Designing an antibody Fv against a Verrucomicrobiota glucosamidase-like domain

The target is a mannosyl-glycoprotein endo-beta-N-acetylglucosamidase-like domain-containing protein from Verrucomicrobiota.

Target sequence: MSTLSDTYASQFHACAIRPEHAAAVQAEAERIRLHRQRYATVAAQFTGMPWWVPGILHSLESGLSFHQNLHNGAPLSARTVQIPRDRPIAGTPPFTWEESAREALVCGGLDQITDWSPGQALATFENYNGTGYRKRGVPSPYLWSFTDQYRCGRYTADGRYDPLAVSRQCGCAALLKIIF

Starting Fv, numbered sequentially along each chain: VH: EVQLVESGPALVKPTQTLTLTCSFSGFSLDDNIFSVSWIRQPPGKALEWLALIEKYFNDEYITYSSSLKTRLTISKDTSKSQVVLTMTNMDPVDTATYYCARDLSGKPRRIHGLELWGRGTLVTVSS VL: QPVLTQPPSASGTPGQRVTISCSGSSSNIGAYDVSWYQQVPGTAPKLLIYGNNNRPSGVPDRFSGSKSATSASLAISGLQSEDEADYYCAATDPSLRVPNVFGGGTKLTVL

Backbone model:
Amino acid sequence: MSTLSDTYASQFHACAIRPEHAAAVQAEAERIRLHRQRYATVAAQFTGMPWWVPGILHSLESGLSFHQNLHNGAPLSARTVQIPRDRPIAGTPPFTWEESAREALVCGGLDQITDWSPGQALATFENYNGTGYRKRGVPSPYLWSFTDQYRCGRYTADGRYDPLAVSRQCGCAALLKIIF
Amino acid sequence: EVQLVESGPALVKPTQTLTLTCSFSGFSLDDNIFSVSWIRQPPGKALEWLALIEKYFNDEYITYSSSLKTRLTISKDTSKSQVVLTMTNMDPVDTATYYCARDLSGKPRRIHGLELWGRGTLVTVSS
Amino acid sequence: QPVLTQPPSASGTPGQRVTISCSGSSSNIGAYDVSWYQQVPGTAPKLLIYGNNNRPSGVPDRFSGSKSATSASLAISGLQSEDEADYYCAATDPSLRVPNVFGGGTKLTVL
């Protein structure tokens, strides 16, 4: 019986970055690598977490800004007010990005993950973002955008899934394909 | 299709307790992440945020407007896909259209905004 | 005494460009993204701009947002009669601990 992790591992192995997006994926992966040591500092506080886990999430959630928290992109000058609220729990503002990012990963349950093979990593990233696409049975652009595993379809501002709308954000799988 | 609909009494007498229900279709309160707010608008006046209830994985949060905190209670009933607002000791100044609104799940977390609004329900407080 | 200050009214003629301002502080507008809502009389508010300058699907490109320092601006180019509405800005205010503090609103009249 195949698990979701097994399914995503097979998809990841088979996927290719779309040629029209290759330069954009490469550029974002280079930006992530530029700050590898900061990501490694955060990841080292967790059992078995690769440095690229906080890096990929930082790209998807905060546009690689070290002035914004990993929780929801809010400033580091105060505990969060928007969801997730009142984070970080410990310490006093202003926060360093690293201390805030560690708390964001714990808040999202990533401290419970010790297997970071591609299938499990992608399932974990999807859980971090939300499982709306999984529940609908369509590819998540958060994971698969810019790869051949995704063509179109996304949730729009009116709360609808629009099967023709196209995500313009580089997906987790595309980044992981280059970083590996 | 995702929809929010407010329901409750159109007329309330001073000192009574108002109970408003926000009913959902097209999404689930079981999702890992959601945020639902109540906002009111007195006739001809500005929007005023009242309260929210939200979920973030295993954590739930409730926040009230500080000026109305002692009068407000918000709760959810996941099995009915409903959020309920209760406001005690109603006064004629509380006459307003009451809206529920939510952030949509499935978007990157750094995108914020009340993207889905109910049509609103007018509550008149009069003897 | 809204935390976010908007002019109470604005007006323009069809085809004009109109701007609506929203003034706040370094802790709210200066640090958090601004959203804008359009409310046609008798209807619920509708999200018009999020993340300072992004339009939801279905919002015409003649609506645009910008932010500088502690102030945000909504611009409407090519003004049309259906743009007659109330416009509200919103942002997070960390001192009040409120995720969506609304401005006082601006009534736009199309002459």

Every structure and outcome here is a computer prediction, with binding judged by how a model scores the interface rather than by experiment.

Trial 1 makes VH V36I, Y61E and D103M, and predicted affinity increases. VH M103, in CDR-H3, settles against target Q82 and I83, where the aspartate had no steady contact; a flexible nonpolar chain plausibly suits the isoleucine better. In CDR-H2, VH Y61 lay against target R85 and hydrogen-bonded to R87, whereas the glutamate only grazes R85, though its charge complements these arginines. VH position 36 stays off the target. The credit cannot be divided, and all three edits enter the running best.

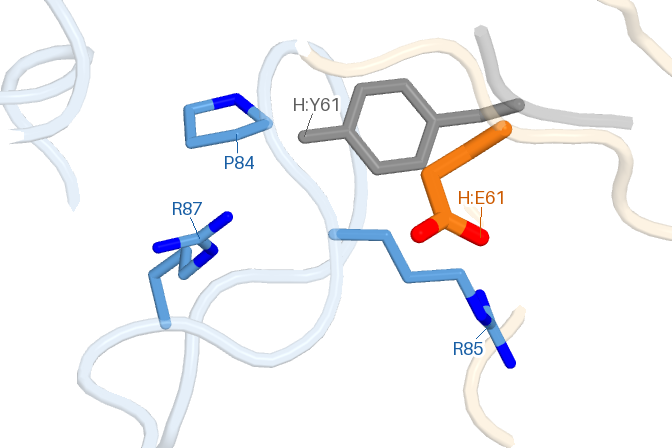
VH Y61E is shown with target P84, R85 and R87, with the old side chain gray, the new one orange and target residues blue. Here and below, any dashes link polar atoms that lie close in one sampled model; a bond that most other predictions lack is treated as absent in the text.

Trial 2 tries VH E54Q, VH P108N and VL Y32P, and the design is predicted to bind worse. VH E54, in CDR-H2, touches target Q82 and I83 and hydrogen-bonds to the I83 backbone; glutamine keeps only the I83 packing. In CDR-L1, proline gives up the tyrosine's contact with target P75, while VH N108 adds only faint contacts. Either loss could explain the decline, and the edits are dropped.

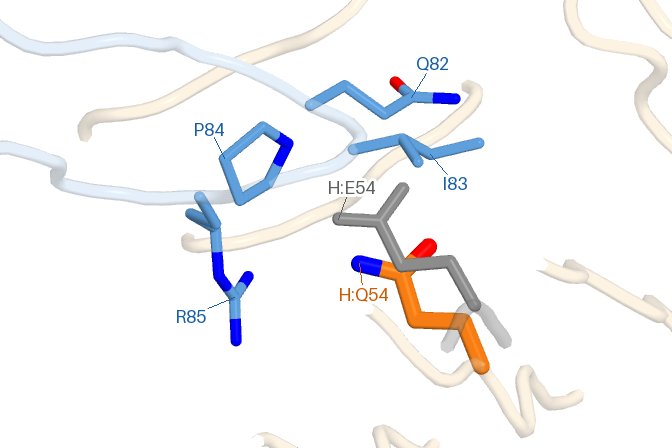
VH E54Q is shown with target Q82, I83, P84 and R85.

Trial 3 edits CDR-H3 with VH R109Q, R110K and E115V. Predicted binding is weaker. Neutral glutamine loses the salt bridge from VH R109 to target E61, a likely cost. VH position 110 touches the target only lightly with either side chain, and VH V115 gains contact with target D158. The running best stands.

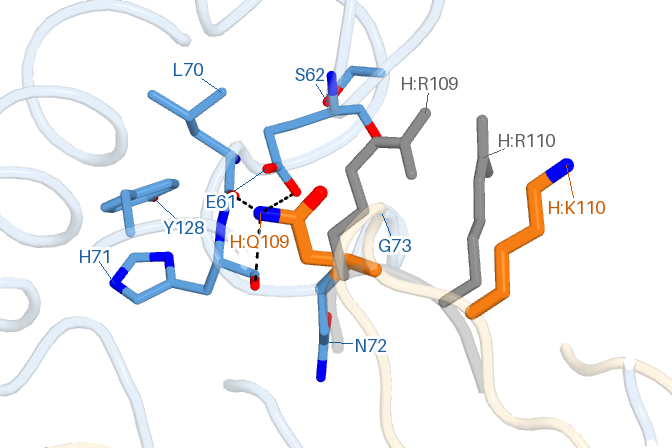
VH R109Q and R110K are shown with target E61, S62, H71, N72 and Y128.

Trial 4 combines VH F57S, VH E115V and VL P56Y, and is superior by the score. The CDR-H2 phenylalanine rested on target C107, G108 and Y128, while serine just brushes N127. VH V115 and VL Y56 sit lightly by target A157 and D158, where removing the glutamate may ease repulsion, although that edit also appeared in the weaker trial 3. The pose shifts, and VH E54 gains a hydrogen bond to target Q82, so the benefit may lie in how the whole Fv sits. All three edits are kept.

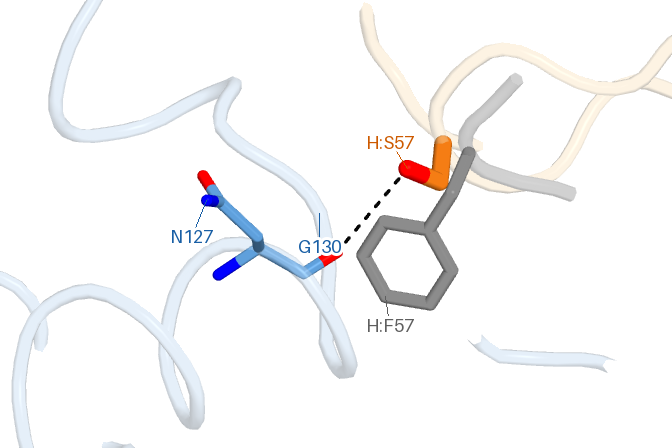
VH F57S is shown with target N127 and G130, the old binder laid onto the new pose.

Trial 5 makes only VH I111L, and the design is predicted to bind better. Neither side chain steadily touches the target. Elsewhere in CDR-H3, however, VH R109 and R110 gain hydrogen bonds to the backbone of target H71 and N72, and VH R102 meets target D158. Moving the branch point away from the backbone may let the loop settle more favorably. This design becomes the running best.

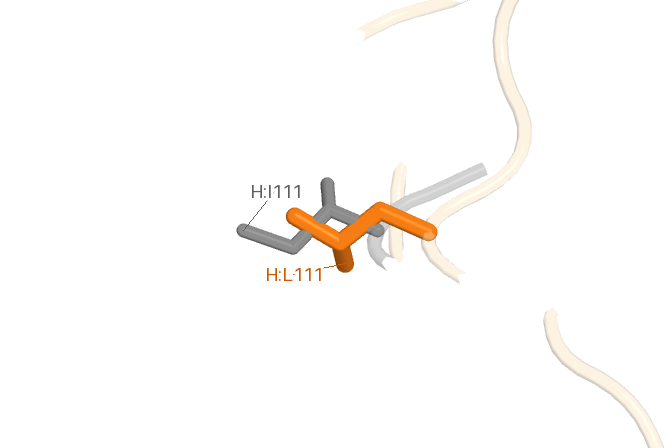
VH I111L is shown, with no target residue close enough to be drawn.

With VH E54G, G106V and K107R in trial 6, predicted affinity decreases. Arginine preserves the salt bridge that VH K107 now makes to target E61 and adds hydrogen bonds to the target backbone, while VH V106 skims target N129. Glycine, however, loses the hydrogen bonds from VH E54 to target Q82 and I83, and the pose shifts. As in trial 2, losing this glutamate is a plausible cause. The edits are discarded.

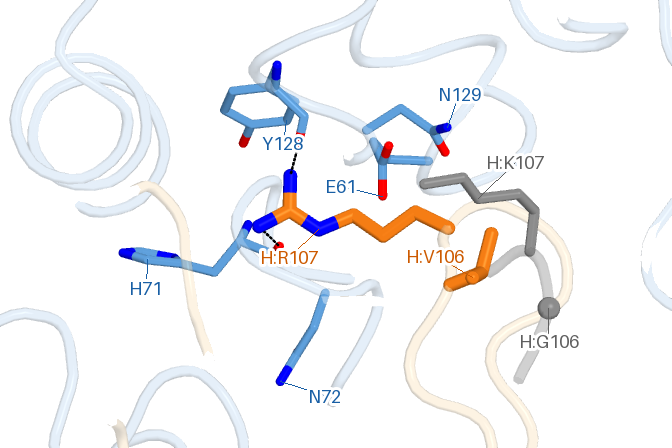
VH K107R and G106V are shown with target E61, H71, N72, Y128 and N129, the old binder laid onto the new pose.

Trial 7 introduces VH Y56W, VH S105R and VL R97Q, and predicted binding is much weaker. VH Y56 hydrogen-bonds to the backbone of target Y128 and N129; tryptophan, lacking the hydroxyl, lies instead by P84, R87 and C107 in a shifted pose. VH position 105 moves from target A157 to H71 and I83. In CDR-L3, glutamine loses the arginine's salt bridge to target D86 and its hydrogen bonds to the R79 and T80 backbone. Any of these changes could matter, and none is kept.

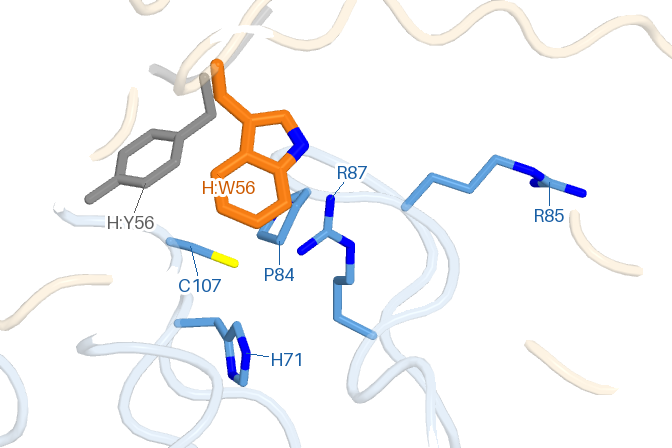
VH Y56W is shown with target H71, P84, R85, R87 and C107, the old binder laid onto the new pose.

Trial 8, with VH L104Y, VH R110L and VL A31G, is far inferior by the score. The model cannot place this variant reliably, so only the old contacts offer clues. VH R110 lies along target N72 to A74, hydrogen-bonding to backbone that may suit leucine poorly. VH L104 rests on target A157, where tyrosine might be too bulky, and VL A31 hardly reaches the target. The running best is unchanged.

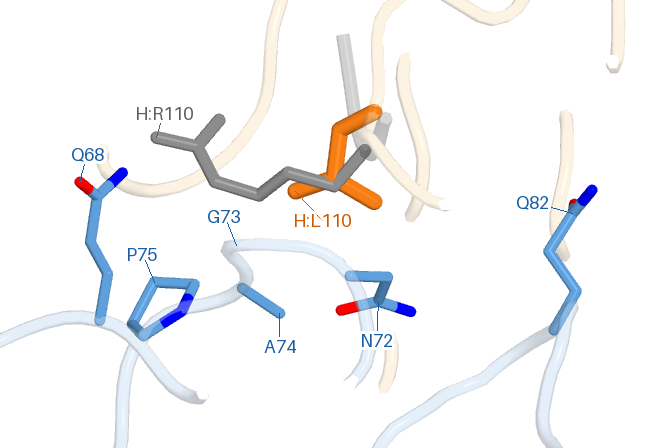
VH R110L is shown with target Q68, N72, G73, A74, P75 and Q82.

In trial 9, VH R102F, VL R97N and VL V98K make predicted affinity decrease sharply. No dependable pose emerges. Phenylalanine cannot supply the side-chain hydrogen bonding of VH R102, which engages the target D158 backbone, and asparagine lacks the reach and charge of VL R97. VL V98 had only glancing contact with target V81. These edits are rejected.

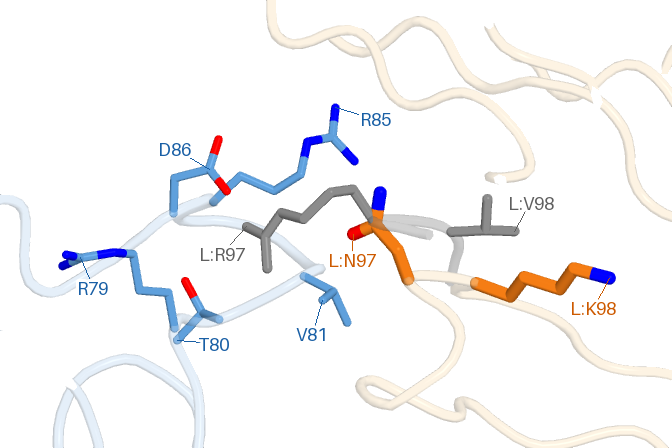
VL R97N and V98K are shown with target R79, T80, V81, R85 and D86.

Trial 10 makes VH D31K, VH R102M and VL R97S, and the design is predicted to bind far worse. Its placement is again uncertain. The same two arginines are gone, and in CDR-H1 a positive charge replaces the aspartate that paired with target R136, which could turn attraction into repulsion. The running best stays.

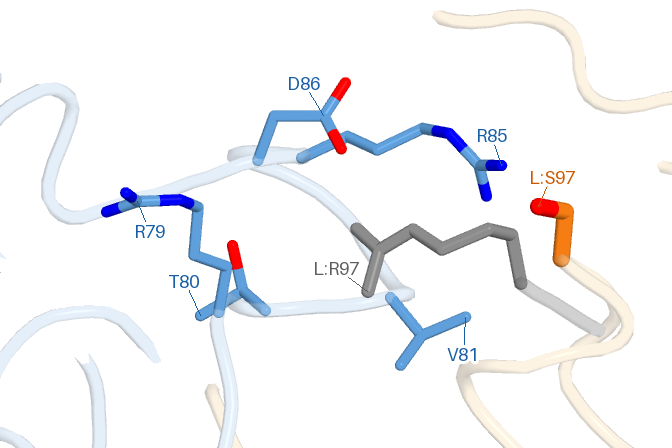
VL R97S is shown with target R79, T80, V81, R85 and D86, the variant laid onto the earlier design's pose.

Trial 11 tests VH D59I, VH S105L and VL P99Y, leaving predicted affinity about level. In a shifted pose, VH I59 gains contact with target C107, and VH L105 trades target A157 for N72 and I83. VL Y99 exchanges the proline's packing against target V81 and Q82 for a hydrogen bond from its own backbone to Q82. Gains and losses seem to cancel, and the edits are not adopted.

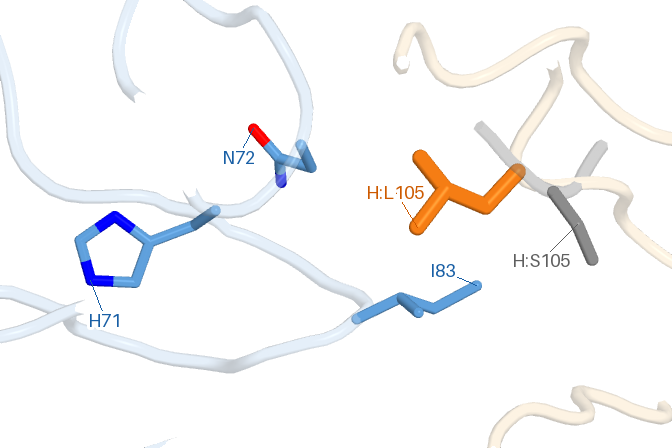
VH S105L is shown with target H71, N72 and I83, the old binder laid onto the new pose.

Trial 12 brings VH D31M, E54W and K107Y, and predicted binding is far weaker. The model finds no convincing arrangement. The edits remove the charges that paired with target R136 and E61, and put a bulky ring where glutamate hydrogen-bonded to target Q82 and I83. Larger, less polar side chains seem poor substitutes at these sites, and none is retained.

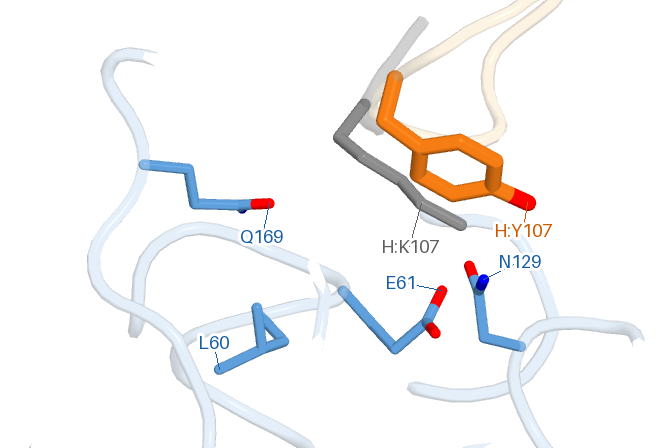
VH K107Y is shown with target L60, E61, N129 and Q169, the variant laid onto the earlier design's pose.

Trial 13 makes VH D31S, D59S and E61Y, the last restoring the starting residue. Predicted affinity decreases greatly. VH S59 and Y61 both hydrogen-bond to target R87, but VH S31 loses the salt bridge to target R136. Tyrosine also gives up the contacts VH E61 has by now formed with target I83, P84 and the R85 backbone, and the pose shifts. Removing three acids near basic target surfaces may be the cost. The edits are set aside.

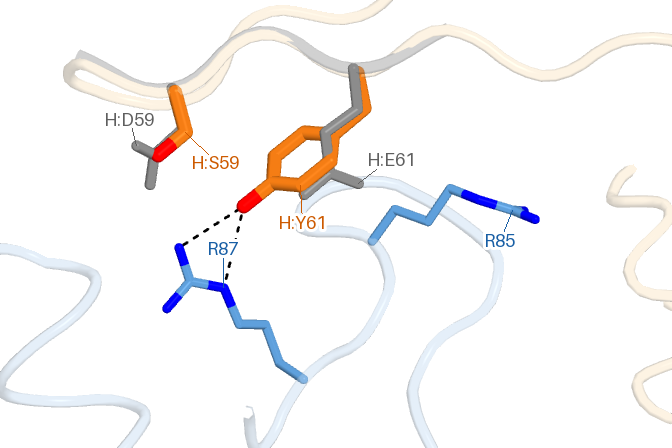
VH E61Y and D59S are shown with target R85 and R87, the old binder laid onto the new pose.

Trial 14 combines VH R102K, VL T92R and VL P94K and is markedly inferior by the score. No trustworthy pose is found. Lysine keeps the charge of VH R102 but not its broad hydrogen-bonding group. VL T92 and P94 fit against the small nonpolar target residues V81 and A78, which probably accommodate long charged chains badly. The running best holds.

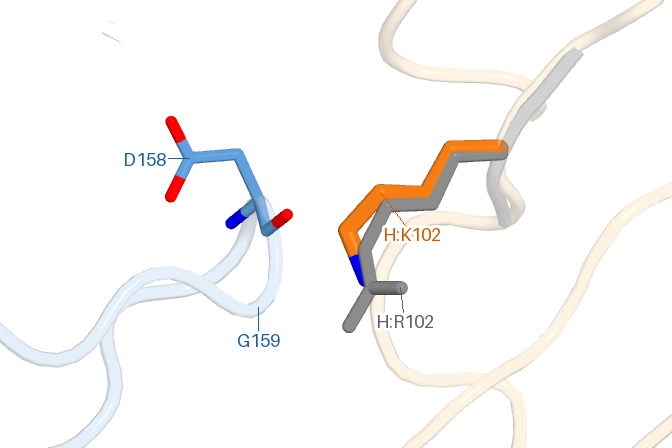
VH R102K is shown with target D158 and G159, the variant laid onto the earlier design's pose.

Trial 15 tries VH S105N, VH H112Q and VL V98T, and predicted binding is essentially unchanged. VH N105 keeps the serine's backbone hydrogen bond with target A157, VH Q112 adds a hydrogen bond to target Q82, and VL position 98 still only brushes target V81. VH R109 loses its bond to the target I83 backbone, perhaps offsetting the gain. These edits are not carried forward.

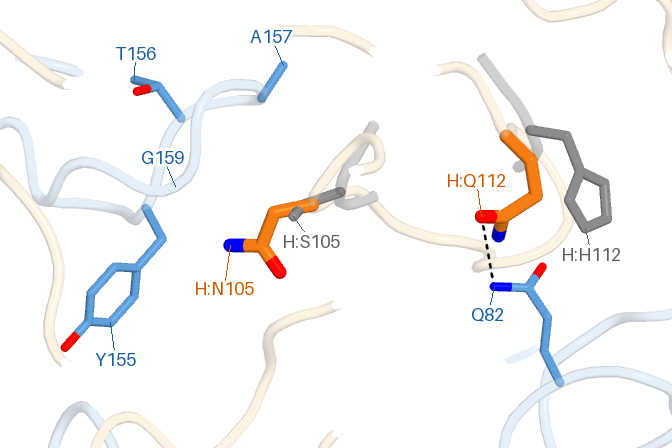
VH S105N and H112Q are shown with target Q82, Y155, T156, A157 and G159.

The best design overall comes from trial 5, carrying VH V36I, F57S, Y61E, D103M, I111L and E115V with VL P56Y. It is predicted to bind far better than the start, with a confidently modelled interface.

Final sequence: VH: EVQLVESGPALVKPTQTLTLTCSFSGFSLDDNIFSISWIRQPPGKALEWLALIEKYSNDEEITYSSSLKTRLTISKDTSKSQVVLTMTNMDPVDTATYYCARMLSGKPRRLHGLVLWGRGTLVTVSS VL: QPVLTQPPSASGTPGQRVTISCSGSSSNIGAYDVSWYQQVPGTAPKLLIYGNNNRYSGVPDRFSGSKSATSASLAISGLQSEDEADYYCAATDPSLRVPNVFGGGTKLTVL

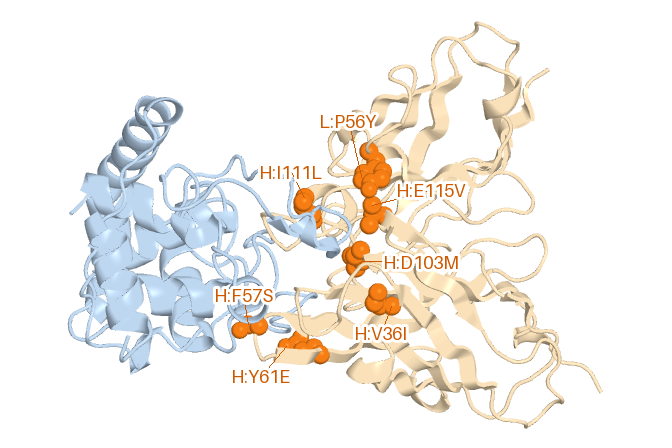
The final complex is shown with the target pale blue, the binder pale orange and the side chains that differ from the start as orange spheres.

The predictions favor a binder that grips the target loop from H71 to D86 and matches the charges around it. They favor acids at VH D31, facing target R136, and at VH E54 and E61, along target Q82 to R85. They favor basic side chains at VL R97 for target D86, VH K107 for target E61, and VH R102, R109 and R110 for exposed target backbone. VH Y56 bonds to the backbone of target Y128 and N129, while compact VL T92 and P94 cover target V81 and A78. Leucine is preferred to isoleucine at VH position 111, the only edit tested alone.

The predictions disfavor replacing VH D31, VH E54, VH R102 or VL R97, since every variant that did so scored worse, though always alongside other edits. They also discourage exchanging these polar contacts for bulky nonpolar groups, or crowding target V81 and A78 with long charged chains.